An arginine on a helix of the target, a HIRAN domain-containing protein, meets both chains of the starting antibody Fv, pairing with aspartates and resting against tyrosines. Nearby lies a target loop rich in acidic residues and alanines. Every structure and outcome here is a computed view of the interface, not a laboratory measurement.

Target sequence: MRPGRGWVVPVVGESRYQDVLQMLYRKNGGSGHDIKVSAALVPENDNAADPNAVRVEIESRGVGYLPREMALEYRAALGESSGQCSAKIVGGFELDGGSSAHFGVKLNLAWPPRMK

Starting antibody: VH: EVQLVESGGGLVQPKGSLKLSCATSGFTFSDYWMHWVRQAPGKDLEWVARINTFSNNYATYYAASVKDRITISRDDSQSMLYLEMNSLRSEDTAMYYCVRTGDDDYDVSLYFWGQGTTLTVSS VL: EIQMTQTTSSLSASLGDRVTISCRASQDIRGYLNWYQQQPDGAVKLLIYYTSKLESGVPSRFSGSGSGTDYSLTITNLEQEDIATYFCQQDARLPLTFGGGTKLEIK

A model of the two together, with the target as the first chain:
């Protein structure tokens, strides 16, 4: 996928994936700072919430979705094609007692989306 | 506290019509997708319908078994969910639950359930 | 439409036991599997969402696992309050579909 001007494209729906994000964060050396990872964008036609959903995966694990309007634009530009882009795992500070703050994901993706 | 209170159940004759209501409180109703789920006596739970919010143009989705006979609707100004049922059949006899989703986008899980209201279609 | 199957309709166990309830989907649901507890009076409560996530206020003796088409709910240290019917449910695809339920009874 063509890179944008930074990690500004948000991933939504992360609340169900917090333990996956914590594991990925720690596995990739996260300790109080954002970490860079590779993400896949995968059309998910059978999604119960939205048939136009575009799933975001890190290391083959689902971590959320493109926002609905952006998913429509992705589908309009790229159809059923999957893509890859740079991403950041953000948040996730360790709290007292070993728990972590809420994790988020930001993508580095040119908008409108296109292949390199 | 989140509250979902169903009403409007009762005894109706076959081919009759009925409108169920769900009064909600303790949350911003207009922000949440809402469902109806039913259960016939001694049977499985069955998803009936979903209605989305204003930001999704109030899109509606129905189980095939009830499509064209049942209409889900909402009134955001009064925090009310409705289920209008026409051409009632004996298989529509069930407890009907009003159900709210969670806070997160793309999460259609059935988090908060009302106590239900019973519809009985006489044989 | 995805069919959800709980082959055990009824299960008897003793207080303090460990029980496991199985659920199978007719096709891959990618972990979009929830578990519900239904009390004898009809009240329904979400226990576990997305295979293994405990809903707020649910005791840690409940756990979920699985992937693909095969999922399970485990209850350890069974207590009297756990007498209920347990349903699995998928939310990968519409229509949302439930298993047939497993009624848990204490010997």
């Amino acid at each position: 996928m063509r890179p944008g001007r930074g990690w500004v494209v948000p991933v939504v729906g992360e609340s169900r994936y917090q333990d996956v994000l914590q594991m990925l964060y720690r596995k990739n050396g996260g300790s109080g700072h954002d970490i860079k990872v590779s993400a896949a964008l995968v059309p998910e036609n059978d999604n119960a919430a939205d048939p136009n959903a575009v799933r975001v995966e890190i290391e083959s694990r689902g971590v959320g979705y493109l926002p609905r309007e952006m998913a429509l634009e992705y589908r309009a530009a790229l159809g059923e094609s999957s893509g890859q882009c740079s991403a950041k795992i953000v948040g996730g500070f360790e709290l007292d007692g070993g728990s972590s703050a809420h994790f988020g994901v930001k993508l580095n993706l040119a908008w409108p989306p296109r292949m390199k | 506290e989140v509250q979902l209170v169903e009403s409007g159940g009762g005894l109706v004759q076959p081919k009759g019509s009925l409108k169920l209501s769900c009064a909600t409180s303790g949350f911003t109703f207009s922000d949440y997708w809402m469902h109806w789920v039913r259960q016939a006596p001694g049977k499985d739970l069955e998803w009936v319908a979903r209605i989305n919010t204003f930001s999704n143009n109030y899109a509606t989705y129905y189980a095939a078994s009830v499509k064209d006979r049942i209409t889900i609707s909402r009134d955001d100004s009064q925090s009310m969910l409705y289920l209008e049922m026409n051409s009632l059949r004996s298989e529509d006899t069930a407890m009907y639950y009003c159900v709210r989703t969670g806070d997160d986008d793309y999460d259609v899980s059935l988090y908060f359930w009302g106590q239900g209201t019973t519809l009985t279609v006489s044989s | 439409e995805i069919q959800m199957t709980q082959t055990t309709s009824s299960l008897s166990a003793s207080l303090g036991d460990r029980v496991t309830i199985s659920c199978r989907a007719s096709q891959d649901i990618r972990g979009y599997l929830n578990w519900y507890q239904q009390q004898p009076d009809g009240a329904v409560k979400l226990l576990i969402y997305y295979t293994s996530k405990l809903e707020s206020g649910v005791p840690s003796r409940f756990s979920g696992s699985g992937s693909g088409t095969d999922y399970s709910l485990t209850i350890t240290n069974l207590e009297q309050e756990d007498i209920a019917t347990y349903f699995c449910q998928q939310d990968a695809r519409l229509p949302l579909t439930f298993g047939g339920g497993t009624k848990l009874e204490i010997k």

That arginine is target Arg16. Numbering runs sequentially along each chain rather than following an antibody scheme, and antibody residues are marked heavy or light. Each candidate is made from the incumbent, the best design so far.

## Light R30Y

Light Arg30 forms salt bridges with target Glu44 and Asp46, though it sits near the like charge of target Arg55. Is the R30Y candidate predicted to bind less well than the incumbent?

Yes, far less well. No reliable pose emerges, so its contacts are unknown. Losing a positive charge beside the acidic loop probably costs more than relieving any repulsion gains.

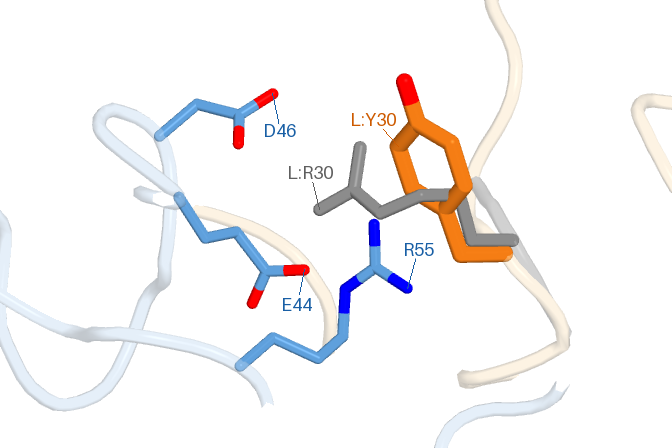
Light R30Y is laid onto the earlier pose near target Glu44, Asp46 and Arg55, with the old side chain gray, the new one orange and target residues blue. The close-ups each come from a single predicted structure, whose polar contacts are dashed; the discussion ignores those that don't recur across predictions.

## Heavy Y106K

Heavy Tyr106, in CDR-H3, nestles among target Val12, Ala49, Ala53, Tyr65 and Arg68 and hydrogen-bonds to the backbone of target Leu66. Where does Y106K land relative to the incumbent?

Far below it in the prediction, with no dependable placement on the target. A flexible, charged lysine is probably a poor substitute for a ring in this largely nonpolar pocket.

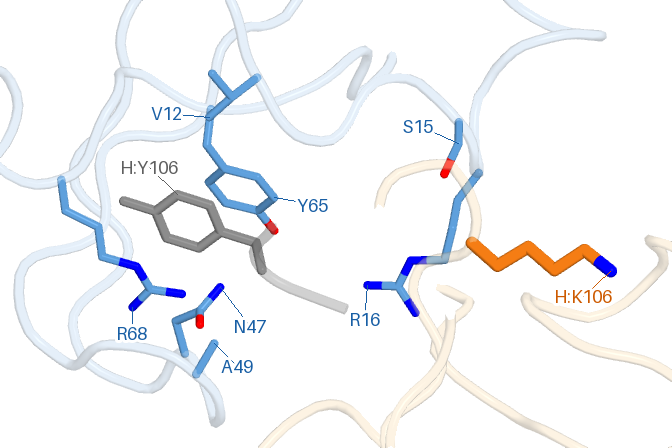
Heavy Y106K is overlaid on the earlier pose among target Val12, Ala49, Tyr65 and Arg68.

## Light G31N

Light Gly31, in CDR-L1, makes no consistent contact with the target. Does G31N undermine what the incumbent already does well?

No, it is predicted to build on it, and the change is kept. The asparagine makes no consistent contact either, but heavy Tyr106 gains a backbone hydrogen bond to target Arg16. Replacing glycine may steady the loop, although the contacts do not establish this.

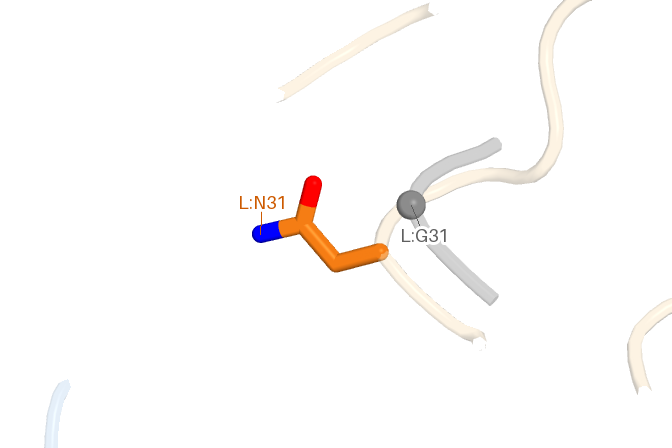
Light G31N is shown with no target residue near enough to draw.

## Light L94R

Light Leu94, in CDR-L3, rests against target Ala48. Is the L94R candidate expected to bind less well than the incumbent?

Yes, by a wide margin, and its pose is uncertain. The alanine's methyl group likely suits a nonpolar partner and offers nothing to a long, charged arginine.

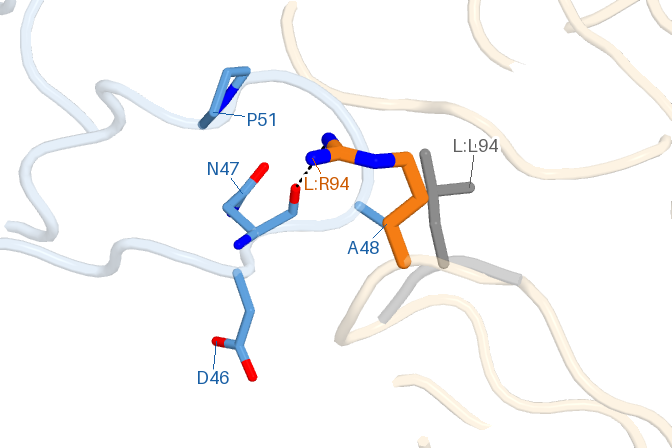
Light L94R appears beside target Asp46, Asn47, Ala48 and Pro51.

## Light Y32K

Light Tyr32, in CDR-L1, lies against target Arg16 and hydrogen-bonds to target Tyr17 and Tyr65. Where does Y32K stand against the incumbent?

It is computed to stand above it, and becomes the incumbent. The lysine keeps a hydrogen bond to target Tyr65 and forms a salt bridge with target Glu44, which plausibly outweighs the loss of the ring. Elsewhere, heavy Ser109 gains a hydrogen bond to target Arg16. Heavy Asp104 loses contact with target Gly13 and the backbone of target Ser15, but also escapes the like charge of target Glu14.

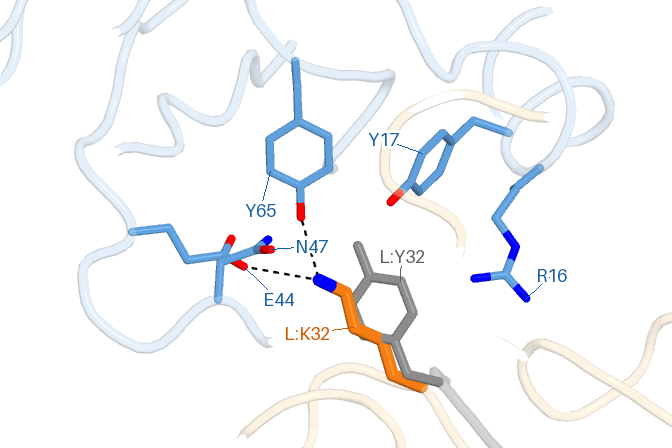
Light Y32K is shown with target Arg16, Tyr17, Glu44 and Tyr65.

## Heavy D103G/S109A

In CDR-H3, heavy Asp103 has no lasting target contact, while heavy Ser109 hydrogen-bonds to target Arg16. Does D103G/S109A undercut the incumbent's strengths?

No, the prediction improves, and both changes carry forward. The glycine makes no lasting contact and the alanine only grazes target Arg16, so the contacts do not explain the gain. Altered loop shape or charge might, but neither change can be credited alone.

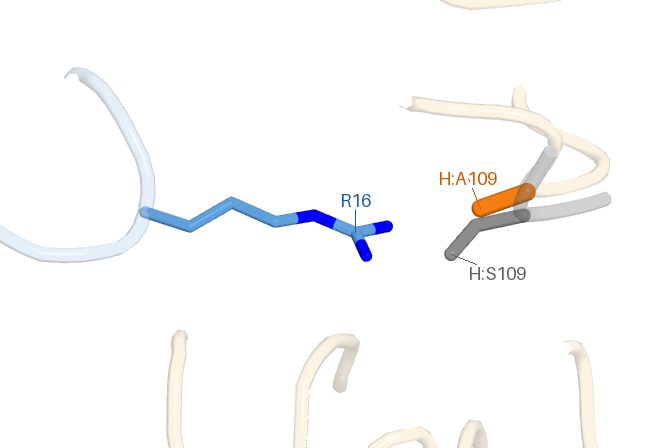
Heavy S109A is shown beside target Arg16.

## Heavy F54K

Heavy Phe54, in CDR-H2, does not steadily engage the target. Is predicted binding weaker for F54K than for the incumbent?

No, it is about the same, and the incumbent stays. The lysine finds no steady partner either, which probably explains why such different chemistry is tolerated.

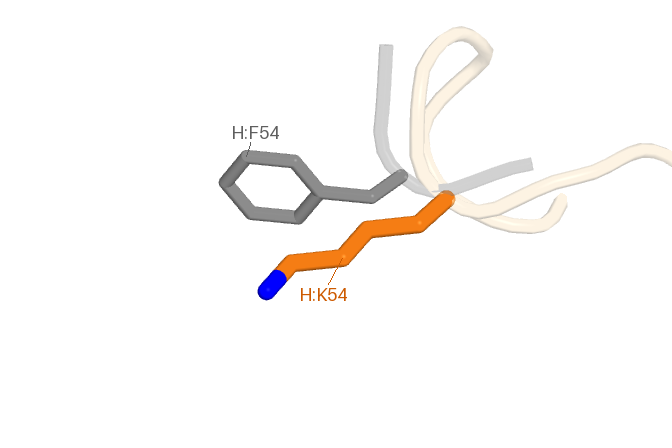
Heavy F54K is shown with no target residue within drawing distance.

## Heavy N52L

Heavy Asn52, also in CDR-H2, has no regular partner on the target. Where does N52L fall relative to the incumbent?

Below it, by prediction. The leucine brushes target Arg68, and neighboring contacts shift. Heavy Asn56 gains a hydrogen bond to that arginine, heavy Asp105 trades packing against target Val12 for target Arg68, and heavy Tyr106 gains a hydrogen bond to target Asp50. Heavy Arg50, however, loses its bond to the backbone of target Ala49. The asparagine may help hold its neighbors in a more favorable arrangement.

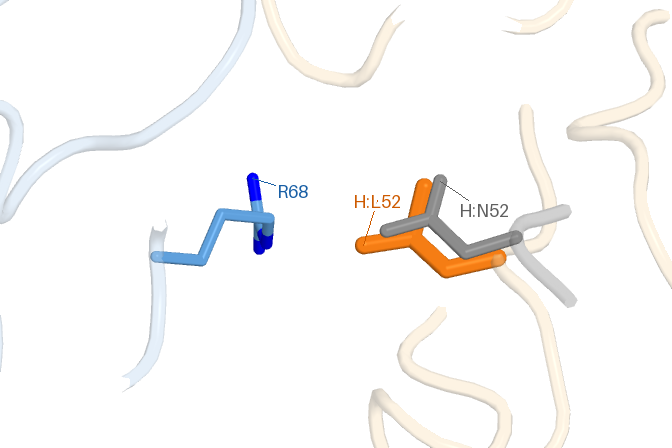
Heavy N52L appears next to target Arg68.

## Heavy G102S

Heavy Gly102 sits in CDR-H3 without a persistent target contact. Does G102S erode what the incumbent does well?

No, it is predicted to keep pace, but is not adopted. The serine adds no persistent contact, and the loop seems to have room for a small side chain.

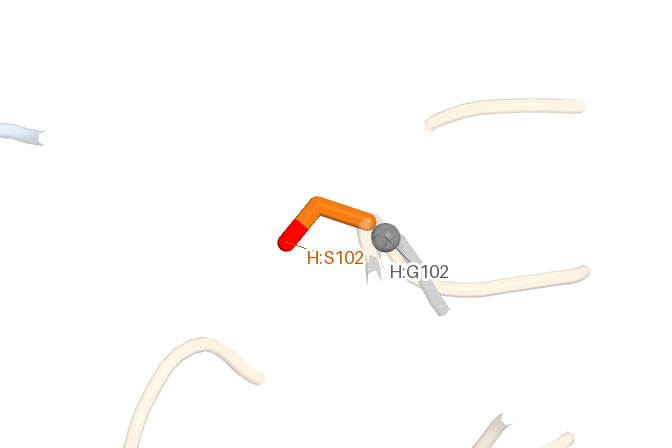
Heavy G102S is shown with no target residue close enough to include.

## Heavy Y106H

Heavy Tyr106 still fills the pocket of target Val12, Ala49, Ala53, Tyr65 and Arg68, bonding to the backbone of target Leu66. Is Y106H modelled to bind less well than the incumbent?

Yes, less well. Histidine keeps the packing against target Ala49 and Tyr65 but loses the rest, including the hydrogen bond. Its smaller ring apparently fills only part of the space.

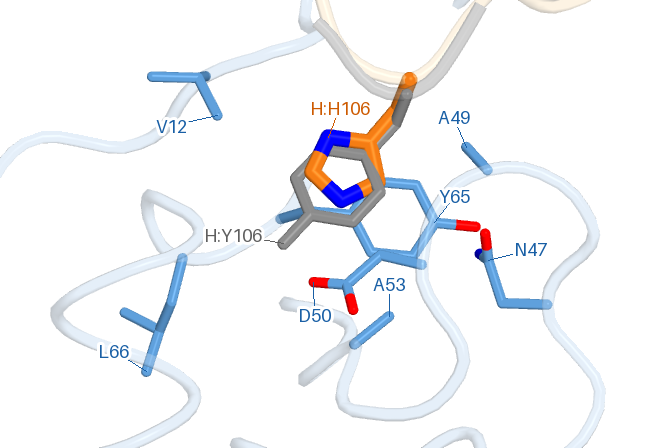
Heavy Y106H is shown among target Val12, Ala49, Ala53, Tyr65 and Leu66.

## Heavy Y106L

Y106L puts an aliphatic side chain in place of the same tyrosine, with its pocket contacts and its bond to target Leu66. Where does this candidate land beside the incumbent?

Far below it, as computed. Leucine touches only target Val12 and Tyr65. Heavy Asp104 also loses its hydrogen bond to target Ser15, and heavy Asp105 its contact with target Val12. Hydrophobicity alone seems insufficient, and histidine's milder loss suggests that a flat ring matters.

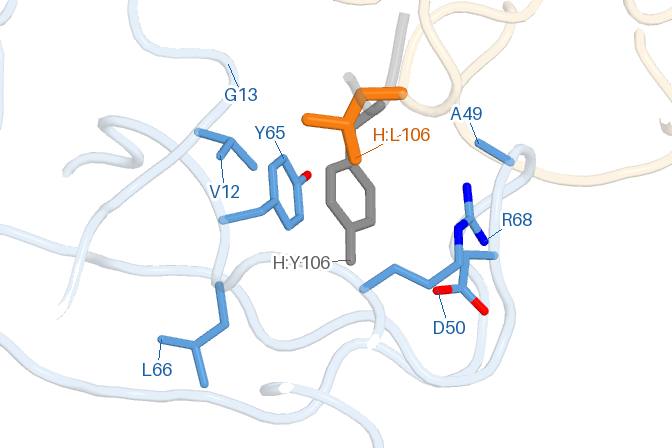
Heavy Y106L is shown among target Val12, Ala49, Tyr65, Leu66 and Arg68.

## Heavy N56S

Heavy Asn56, in CDR-H2, leans against target Arg68. Does N56S undermine the incumbent's interface?

No, it holds level in the prediction, and the incumbent remains. The serine hydrogen-bonds to the same arginine, so one modest interaction probably replaces another.

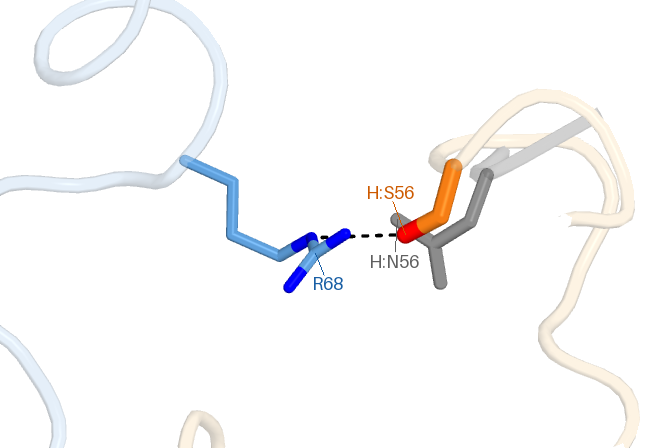
Heavy N56S appears alongside target Arg68.

## Heavy Y106E

The pocket around heavy Tyr106 includes target Arg68 as well as target Val12, Ala49, Ala53 and Tyr65. Is the Y106E candidate expected to bind less well than the incumbent?

Yes, far less well, and it yields no trustworthy pose. Burying a carboxylate and losing the ring likely outweigh any attraction to the arginine. As with lysine, charge appears unable to replace tyrosine's fit.

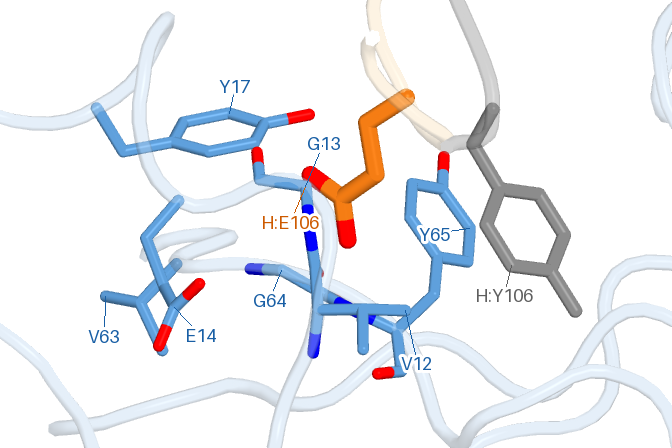
Heavy Y106E is laid onto the earlier pose near target Val12, Glu14, Tyr17 and Tyr65.

## Heavy N52L/F54K

Neither heavy Asn52 nor heavy Phe54 consistently touches the target. Where does N52L/F54K land relative to the incumbent?

The prediction puts it below. The leucine again skims target Arg68, and the lysine has no steady partner. Heavy Asn56 gains a hydrogen bond to that arginine and heavy Tyr106 bonds to and packs against target Asp50, but heavy Arg50 again loses the backbone of target Ala49. Since N52L alone does worse and F54K alone is neutral, the leucine is the likely cause.

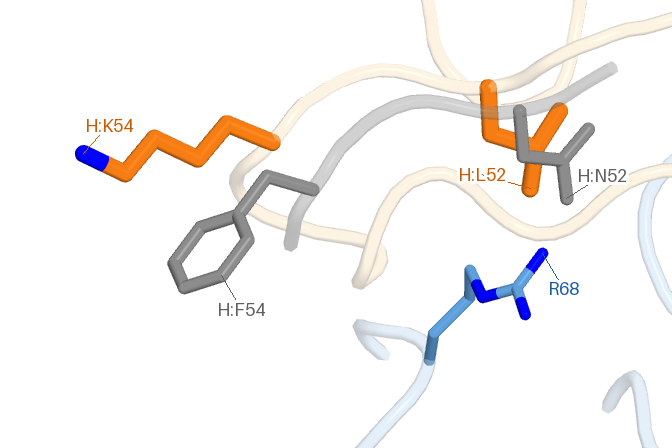
Heavy N52L/F54K is shown with target Arg68.

## What the target favors

The best design carries light G31N/Y32K and heavy D103G/S109A. It is predicted to be far better than the start, with moderate confidence in its modelled interface.

Final antibody: VH: EVQLVESGGGLVQPKGSLKLSCATSGFTFSDYWMHWVRQAPGKDLEWVARINTFSNNYATYYAASVKDRITISRDDSQSMLYLEMNSLRSEDTAMYYCVRTGGDDYDVALYFWGQGTTLTVSS VL: EIQMTQTTSSLSASLGDRVTISCRASQDIRNKLNWYQQQPDGAVKLLIYYTSKLESGVPSRFSGSGSGTDYSLTITNLEQEDIATYFCQQDARLPLTFGGGTKLEIK

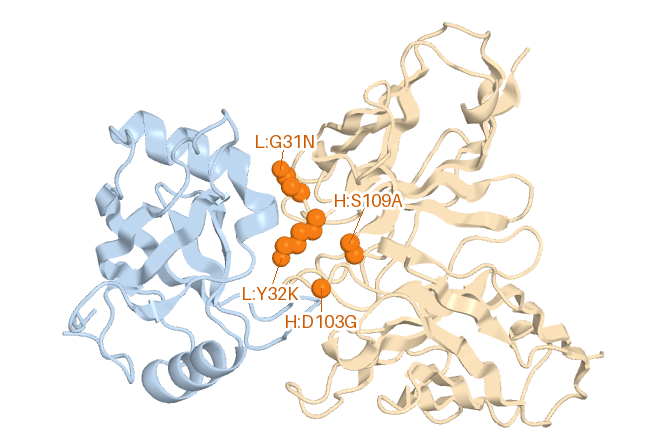
The whole final complex shows the target in pale blue, the antibody in pale orange and side chains that differ from the start as orange spheres.

The predictions favor tyrosine at heavy 106, where it fills the pocket around target Val12, Ala49 and Tyr65 and reaches the backbone of target Leu66. They favor positive charge facing the acidic loop, with light Arg30 and Lys32 at target Glu44, and nonpolar light Leu94 against target Ala48.

Other modelled contacts go untested. Heavy Asp107 and light Asp91 pair with target Arg16, light Arg93 with target Asp46, and light Lys53 with target Asp19. Heavy Trp33 and Val108 cover target Ala49, while heavy Arg50 bonds to that loop's backbone.

The predictions argue against smaller or charged residues at heavy 106, tyrosine at light 30, arginine at light 94 and leucine at heavy 52. Heavy 54, 56 and 102 tolerate the changes tried. Positions without steady target contact can still matter, as the predicted preference for asparagine at light 31 and heavy 52 shows.